# A nanobody against an archaeal acylphosphatase, swap by swap

The starting design is a 115-residue nanobody that sits across a helix and the neighbouring strand of an archaeal acylphosphatase. CDR2 lies on the helix, CDR3 meets the strand, and CDR1 spans the two.

Target sequence: MSKRVHVFISGRVQGVGFRASTRREARTKGVKGWVKNLADGRVEAVFEGENEKVDEMIEFCKEGPRAASVDDLEINEEDYKEEFKEFKISY

Starting nanobody: QLQLVESGGGLVQAGGSMRLSCAASRNIEYADVGWHRQAPGKQRELVAKIGIVKTDYADSVKGRFTISRDNTKNTVYLQMNSLKVEDTAVYYCAALEISYKETYWGQGTQVTVSS

Modelled complex:
Amino acid sequence: MSKRVHVFISGRVQGVGFRASTRREARTKGVKGWVKNLADGRVEAVFEGENEKVDEMIEFCKEGPRAASVDDLEINEEDYKEEFKEFKISY
Amino acid sequence: QLQLVESGGGLVQAGGSMRLSCAASRNIEYADVGWHRQAPGKQRELVAKIGIVKTDYADSVKGRFTISRDNTKNTVYLQMNSLKVEDTAVYYCAALEISYKETYWGQGTQVTVSS
């Protein structure tokens, strides 16, 4: 089955390779969506794909890349829409 | 506050099986949940942990114990097979939620394995 989640990631998460690492993980897993930096210092992402693969992306976001320090992870399930054809960094 | 309630413990003969349950008072789907045990006179030790997709086991229980979760019931299980006298301990359920950076503990359930 498939799902869609919308996440907000807080901590030392910008300027540490978070967006690039997220895109790499998502493309490897066949997960679609986007990731971006927010003006308030958080990282925001949407993941859409198979349940198991989306769960792997959420697990990745709990730690992020080595330079990151994740303090909080807000996870919101949304209706699956099959909205995306790829995973990209959004600005 | 997250409340955790363990059940399923008791007396079992060596070689037998037992399943422990840890019922949570709210959704723990994205939490890391583990079973720990403490034998008399020993330090509490991690036995098994389940994250969203990953499981991890102490070497002493690999191949004999299985951790699983049922998110529709907010419950985590520990299936214990091929039990040994050395598995005798109080077993505690613990949950770590990243947003609160706190570990929540249950009251524990006694498992006694007789020879």

Numbering runs sequentially along each chain and follows no antibody scheme. The binder's Tyr30 rests on the target's Ile58 and Ile75, while its Ile52 and Val53 cover the helix around target Asp55 and Glu59. Binder Asp32 pairs with target Lys62, a positive charge on a largely acidic surface.

All structures and changes in binding here are predictions, and none has been measured. Each variant is built on, and compared with, the best design so far, called the template.

## CDR3 and CDR1 along the strand

Lys101Gly decreases predicted affinity. The binder's lysine lies against target Asp71 and forms a salt bridge with it. Glycine can do neither, which probably explains the loss, though the variant cannot be placed reliably on the target.

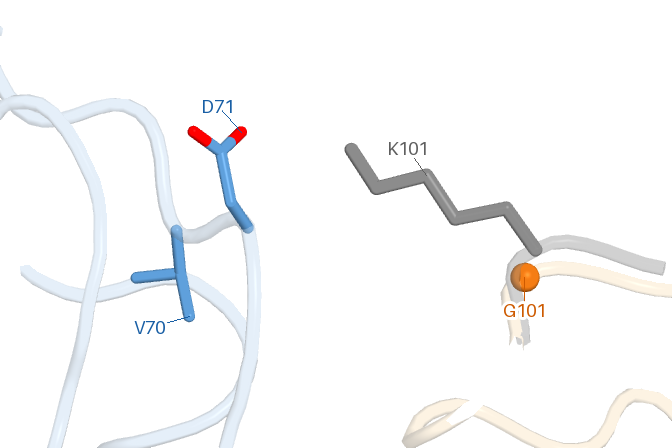
Lys101Gly laid onto the template's pose near target Val70 and Asp71, with the old side chain gray, the new one orange and target residues blue. Throughout, dashed lines are the polar contacts of just the one model drawn; some don't hold up in repeat predictions, and the text doesn't count them.

Tyr30Pro comes out behind in the prediction. Besides covering the two target isoleucines, the tyrosine hydrogen-bonds to target Glu77 and, through its backbone, to Lys62. The variant's pose is uncertain, but proline presumably covers less of this patch and constrains the loop.

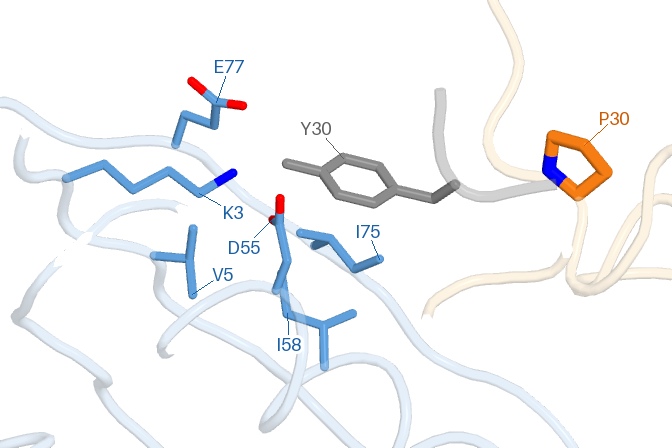
Tyr30Pro laid onto the template's pose, with target residues including Ile58, Ile75 and Glu77.

## The helix face and the space beside target Lys62

With Gly51Tyr/Ile52Trp, predicted affinity decreases. Binder Gly51 only grazes target Glu59, whereas Ile52 fits against the target's Asp55, Ile58, Glu59 and Lys62. No dependable pose emerges for the variant. Two large rings may crowd the helix, but neither can be blamed individually.

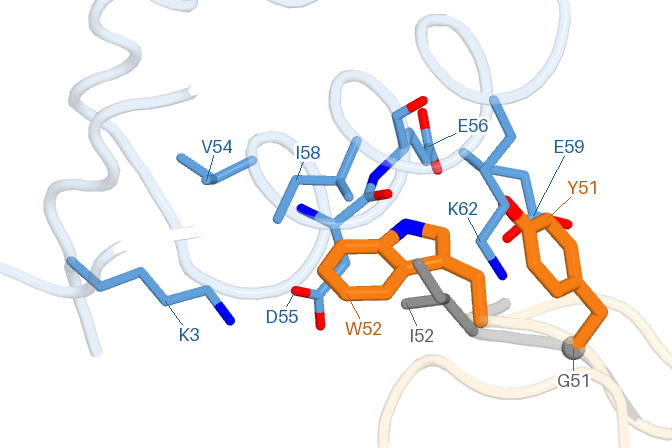
Gly51Tyr/Ile52Trp laid onto the template's pose near target Asp55, Ile58, Glu59 and Lys62.

Ile98Trp increases predicted affinity and becomes the template. In CDR3, the isoleucine only skims the surface, while tryptophan settles against target Lys62 and Leu73 and makes a backbone-to-backbone hydrogen bond with Leu73. The broad ring seems to fill space between helix and strand. Nearby, binder Tyr100 gains a backbone hydrogen bond to target Asp72, while binder Ser99 loses its bond to that residue and Lys101 loses its salt bridge.

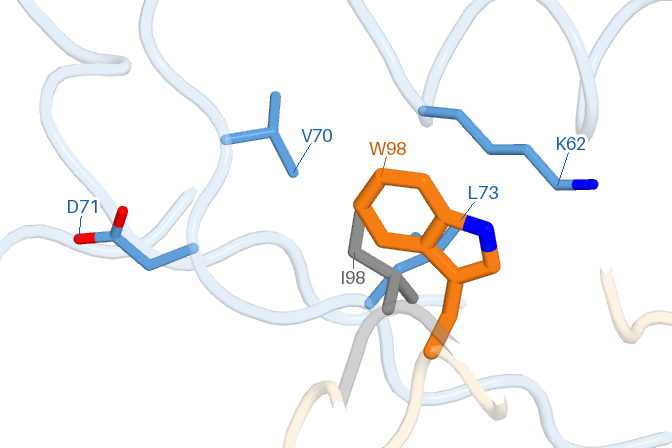
Ile98Trp with target Lys62, Val70, Asp71 and Leu73.

Ile52Arg falls far behind in the prediction. The isoleucine touches target Asp55, Ile58 and Lys62, and the arginine variant has no trustworthy placement. Although the helix is acidic, this particular spot probably suits a hydrocarbon better than a long, charged side chain.

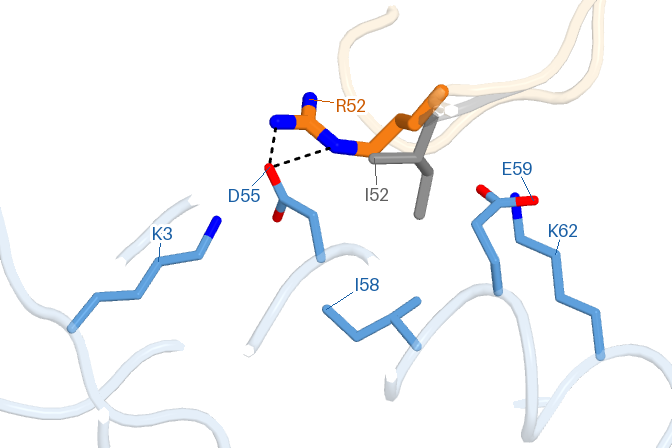
Ile52Arg with target Asp55, Ile58, Glu59 and Lys62.

Gly51Ala/Trp98Arg leaves predicted affinity about level, so the template stays. Alanine finds no lasting contact, and arginine trades the tryptophan's contacts for a salt bridge to target Asp72 and contact with Glu74. The binder shifts, bringing its Ile52 onto target Leu73 and Ile75 and breaking the bond from its Tyr30 to target Glu77. Gains and losses may roughly cancel.

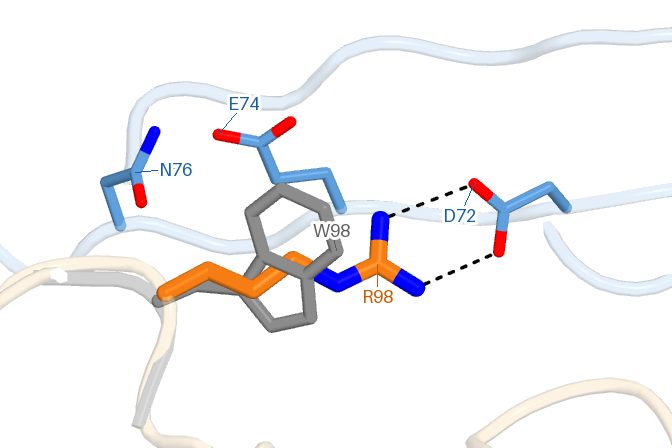
Trp98Arg near target Asp72, Glu74 and Asn76, with the old binder laid onto the new pose.

Ile52Asn/Ser99Arg decreases predicted affinity sharply, and the pose becomes unclear. Binder Ser99 has little contact to lose, while Ile52 is well seated on the helix. A polar amide facing target Ile58 is a plausible cause, although the arginine could also contribute.

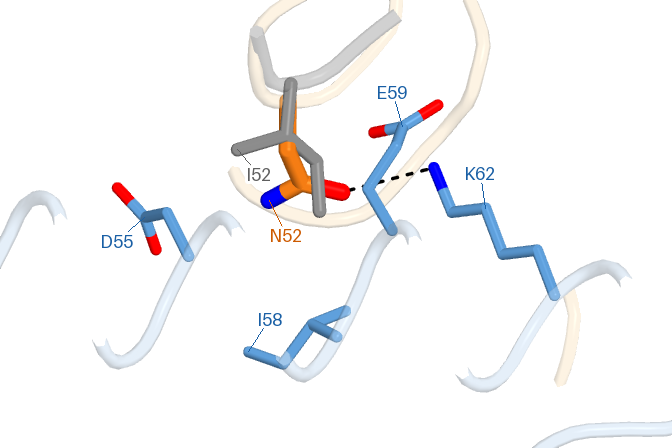
Ile52Asn with target Asp55, Ile58, Glu59 and Lys62.

Ile52Leu comes out ahead in the prediction and is carried forward. Leucine stays on target Asp55 and Ile58, leaves Lys62, and leans against Glu59 in place of a backbone hydrogen bond to it. These contacts do not clearly explain the gain. Branching one carbon farther from the backbone may simply fit the helix better.

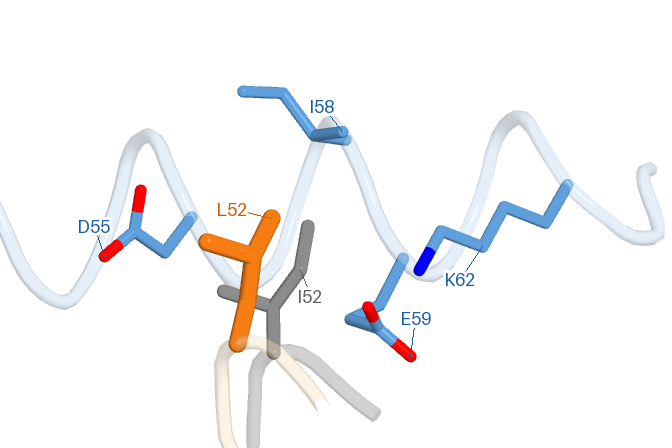
Ile52Leu with target Asp55, Ile58, Glu59 and Lys62.

Asp32Asn/Leu52Val brings a large decrease in predicted affinity. The binder adopts a different pose, with valine on target Lys62, Leu73 and Ile75 and asparagine just brushing Asp72. Neutralizing binder Asp32 removes a like charge near target Glu59, but also the salt bridge to Lys62. That loss, the shorter side chain at 52, or both could unseat the original arrangement.

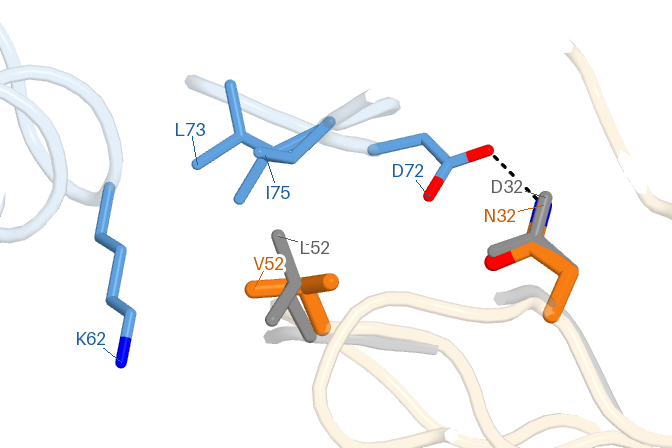
Asp32Asn/Leu52Val near target Lys62, Asp72, Leu73 and Ile75, with the old binder laid onto the new pose.

Trp98Asp lands far behind in the prediction, without a well-defined pose. The ring that covers target Lys62 and Leu73 is gone, and the new carboxylate is probably unwelcome near the target's Asp71, Asp72 and Glu74.

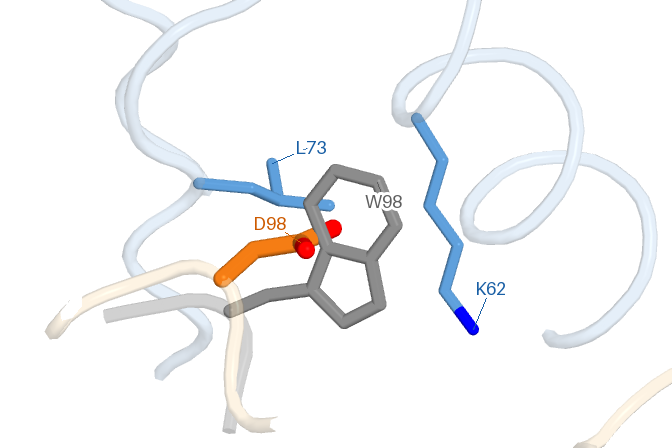
Trp98Asp laid onto the template's pose beside target Lys62 and Leu73.

For Trp98Lys, predicted affinity decreases. Like the earlier arginine, lysine forms a salt bridge with target Asp72 and lies against Glu74. Again the pose shifts, and binder Tyr30 loses its hold on target Glu77. A complementary charge apparently repays only part of what the ring provides.

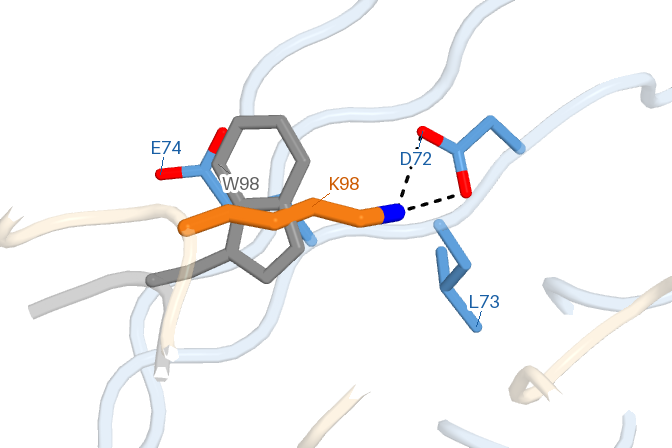
Trp98Lys near target Asp72, Leu73 and Glu74, with the old binder laid onto the new pose.

Trp98Ser decreases predicted affinity steeply. Serine still touches target Leu73 and hydrogen-bonds to its backbone, but no longer covers Lys62. This suggests that a hydrogen bond is a poor substitute for a large contact surface here.

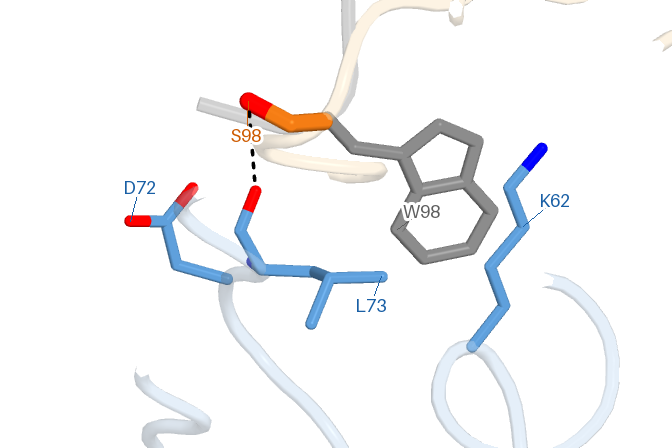
Trp98Ser with target Lys62, Asp72 and Leu73.

Leu52Asp comes out far behind in the prediction. Leucine sits on target Ile58 between Asp55 and Glu59, so aspartate would give up hydrophobic contact and put an acid between two others. That remains an inference, since the variant's position is unresolved.

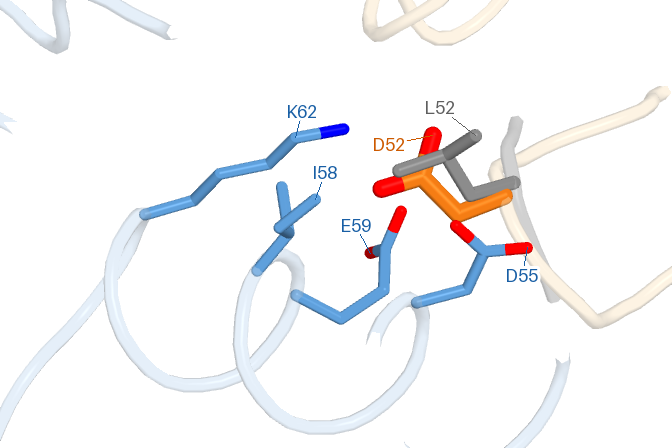
Leu52Asp with target Asp55, Ile58, Glu59 and Lys62.

With Gly51Thr, predicted affinity increases, and the swap joins the template. Glycine has no consistent partner, whereas threonine hydrogen-bonds to target Glu59, which binder Leu52 now leaves. A small hydroxyl-bearing side chain seems well matched to that carboxylate.

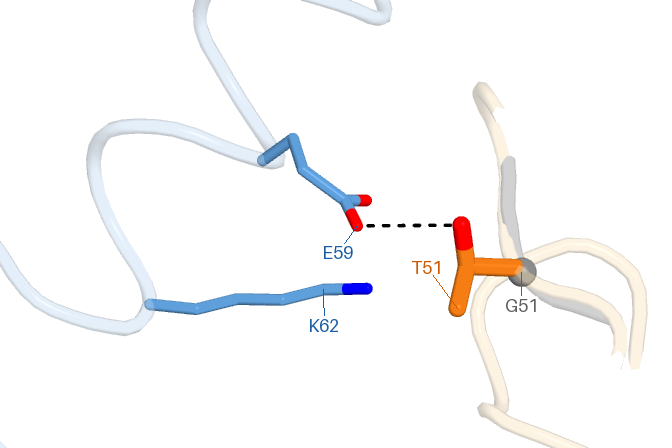
Gly51Thr with target Glu59 and Lys62.

## The acidic rim

Tyr100Ser/Lys101Gly puts the design far behind in the prediction. In the template, the backbone of Tyr100 bonds to target Asp72, while Lys101 bonds to the backbone of target Val70 and rests on Asp71. Both replacements make only glancing contact. The binder shifts and its Asp32 loses the salt bridge to target Lys62, so this stretch of CDR3 may help steady the wider interface.

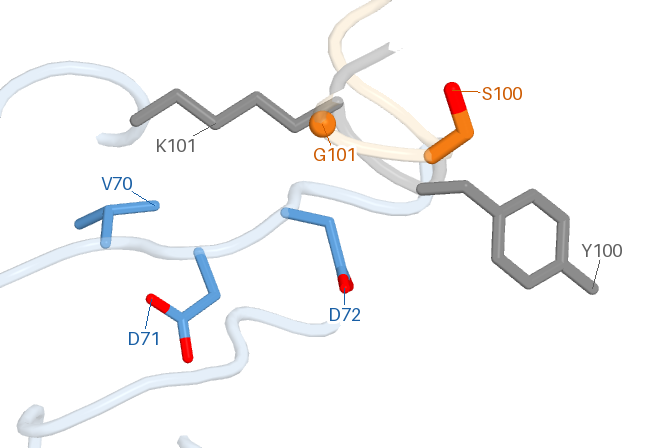
Tyr100Ser/Lys101Gly with target Val70, Asp71 and Asp72.

Val53Ser/Lys54His decreases predicted affinity. Valine contacts target Asp55, Glu56 and Glu59, and serine keeps only Glu59. Binder position 54 hardly reaches the target with either residue. Reduced coverage of the helix and less positive charge near its acids could both matter.

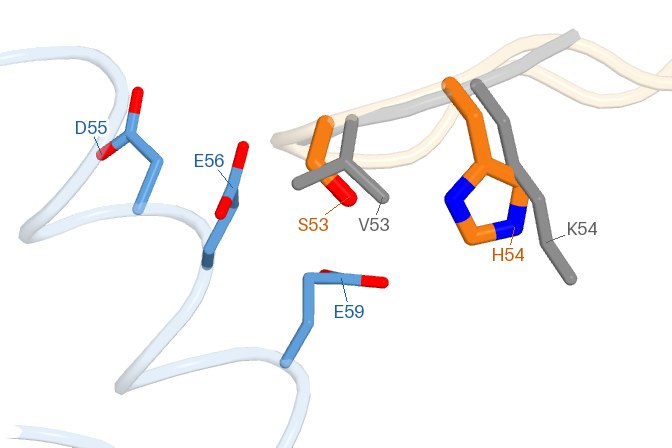
Val53Ser/Lys54His with target Asp55, Glu56 and Glu59.

Ser99His/Tyr100Pro moves ahead in the prediction, and both swaps enter the template. Histidine exchanges serine's backbone bond with target Leu73 for a hydrogen bond to Asp72 and close contact with Asp72 and Glu74. Proline gives up the tyrosine's backbone bond but may stiffen the loop. Binder Trp98 also reaches target Val70, and binder Tyr30 regains a backbone bond to target Lys62 while losing a hydrogen bond to Lys3. The credit belongs to the pair.

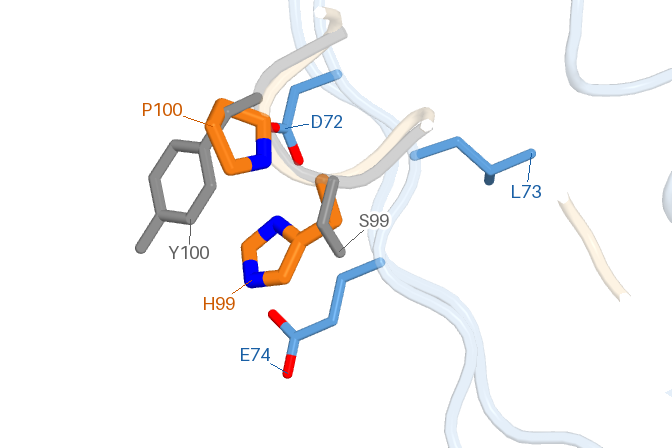
Ser99His/Tyr100Pro with target Asp72, Leu73 and Glu74.

Glu29Gln leaves predicted affinity essentially unchanged and is not kept. The binder's glutamate sits near the like-charged target Glu77, and glutamine hydrogen-bonds to it instead. That looks favorable, so the contacts do not explain the flat result.

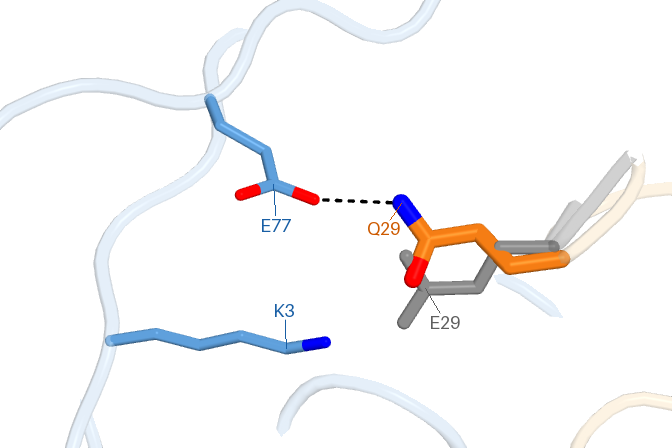
Glu29Gln with target Lys3 and Glu77.

Lys101Gly, made on this template, again comes out behind in the prediction. Glycine loses the bond to the target's Val70 backbone and only skims Asp71 and Asp72. The lysine's reach thus appears useful even without its original salt bridge.

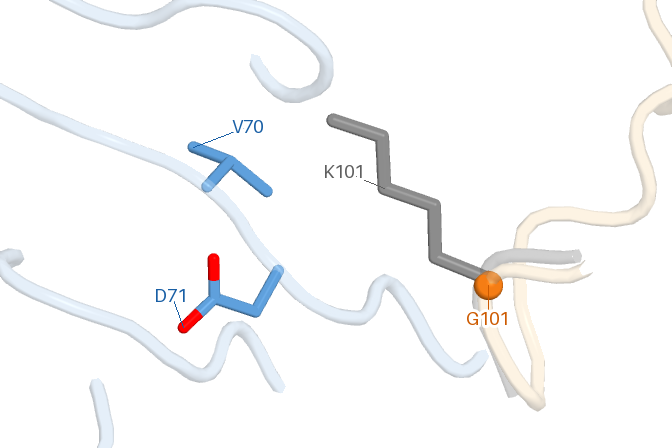
Lys101Gly with target Val70 and Asp71.

## The whole interface

The best design carries Gly51Thr/Ile52Leu/Ile98Trp/Ser99His/Tyr100Pro. Its predicted affinity is far above that of the start, and its interface is modelled with confidence.

Best design: QLQLVESGGGLVQAGGSMRLSCAASRNIEYADVGWHRQAPGKQRELVAKITLVKTDYADSVKGRFTISRDNTKNTVYLQMNSLKVEDTAVYYCAALEWHPKETYWGQGTQVTVSS

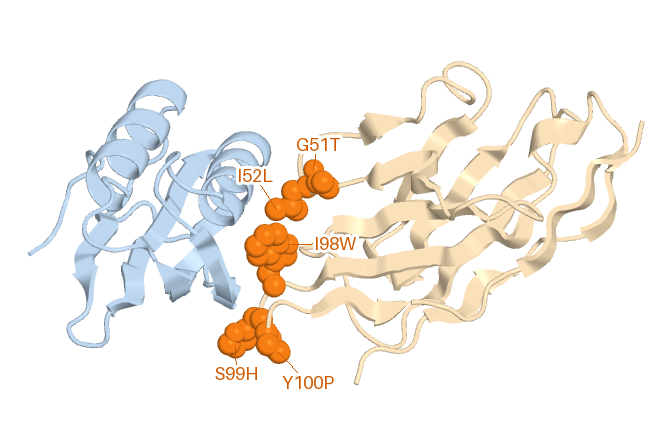
The whole final complex, with the target pale blue, the binder pale orange and side chains that differ from the start as orange spheres.

The predictions favor a binder with three hydrophobic anchors: Tyr30 on target Ile58 and Ile75, Leu52 on target Asp55 and Ile58, and Trp98 across target Lys62, Val70 and Leu73. Binder Val53 extends the coverage of the helix. Around these, they favor polar partners for the target's charges: Thr51 for target Glu59, Asp32 for target Lys62, His99 (together with Pro100) for target Asp72, and Lys101 beside target Asp71.

On the binder, they disfavor either charge at 52, short polar side chains at 98, proline at 30, glycine at 101, and large rings at 51 and 52 together. Although the site is acidic, none of the variants that add arginine or lysine comes out ahead, so the predictions favor close hydrophobic fit and well-placed hydrogen bonds over extra positive charge.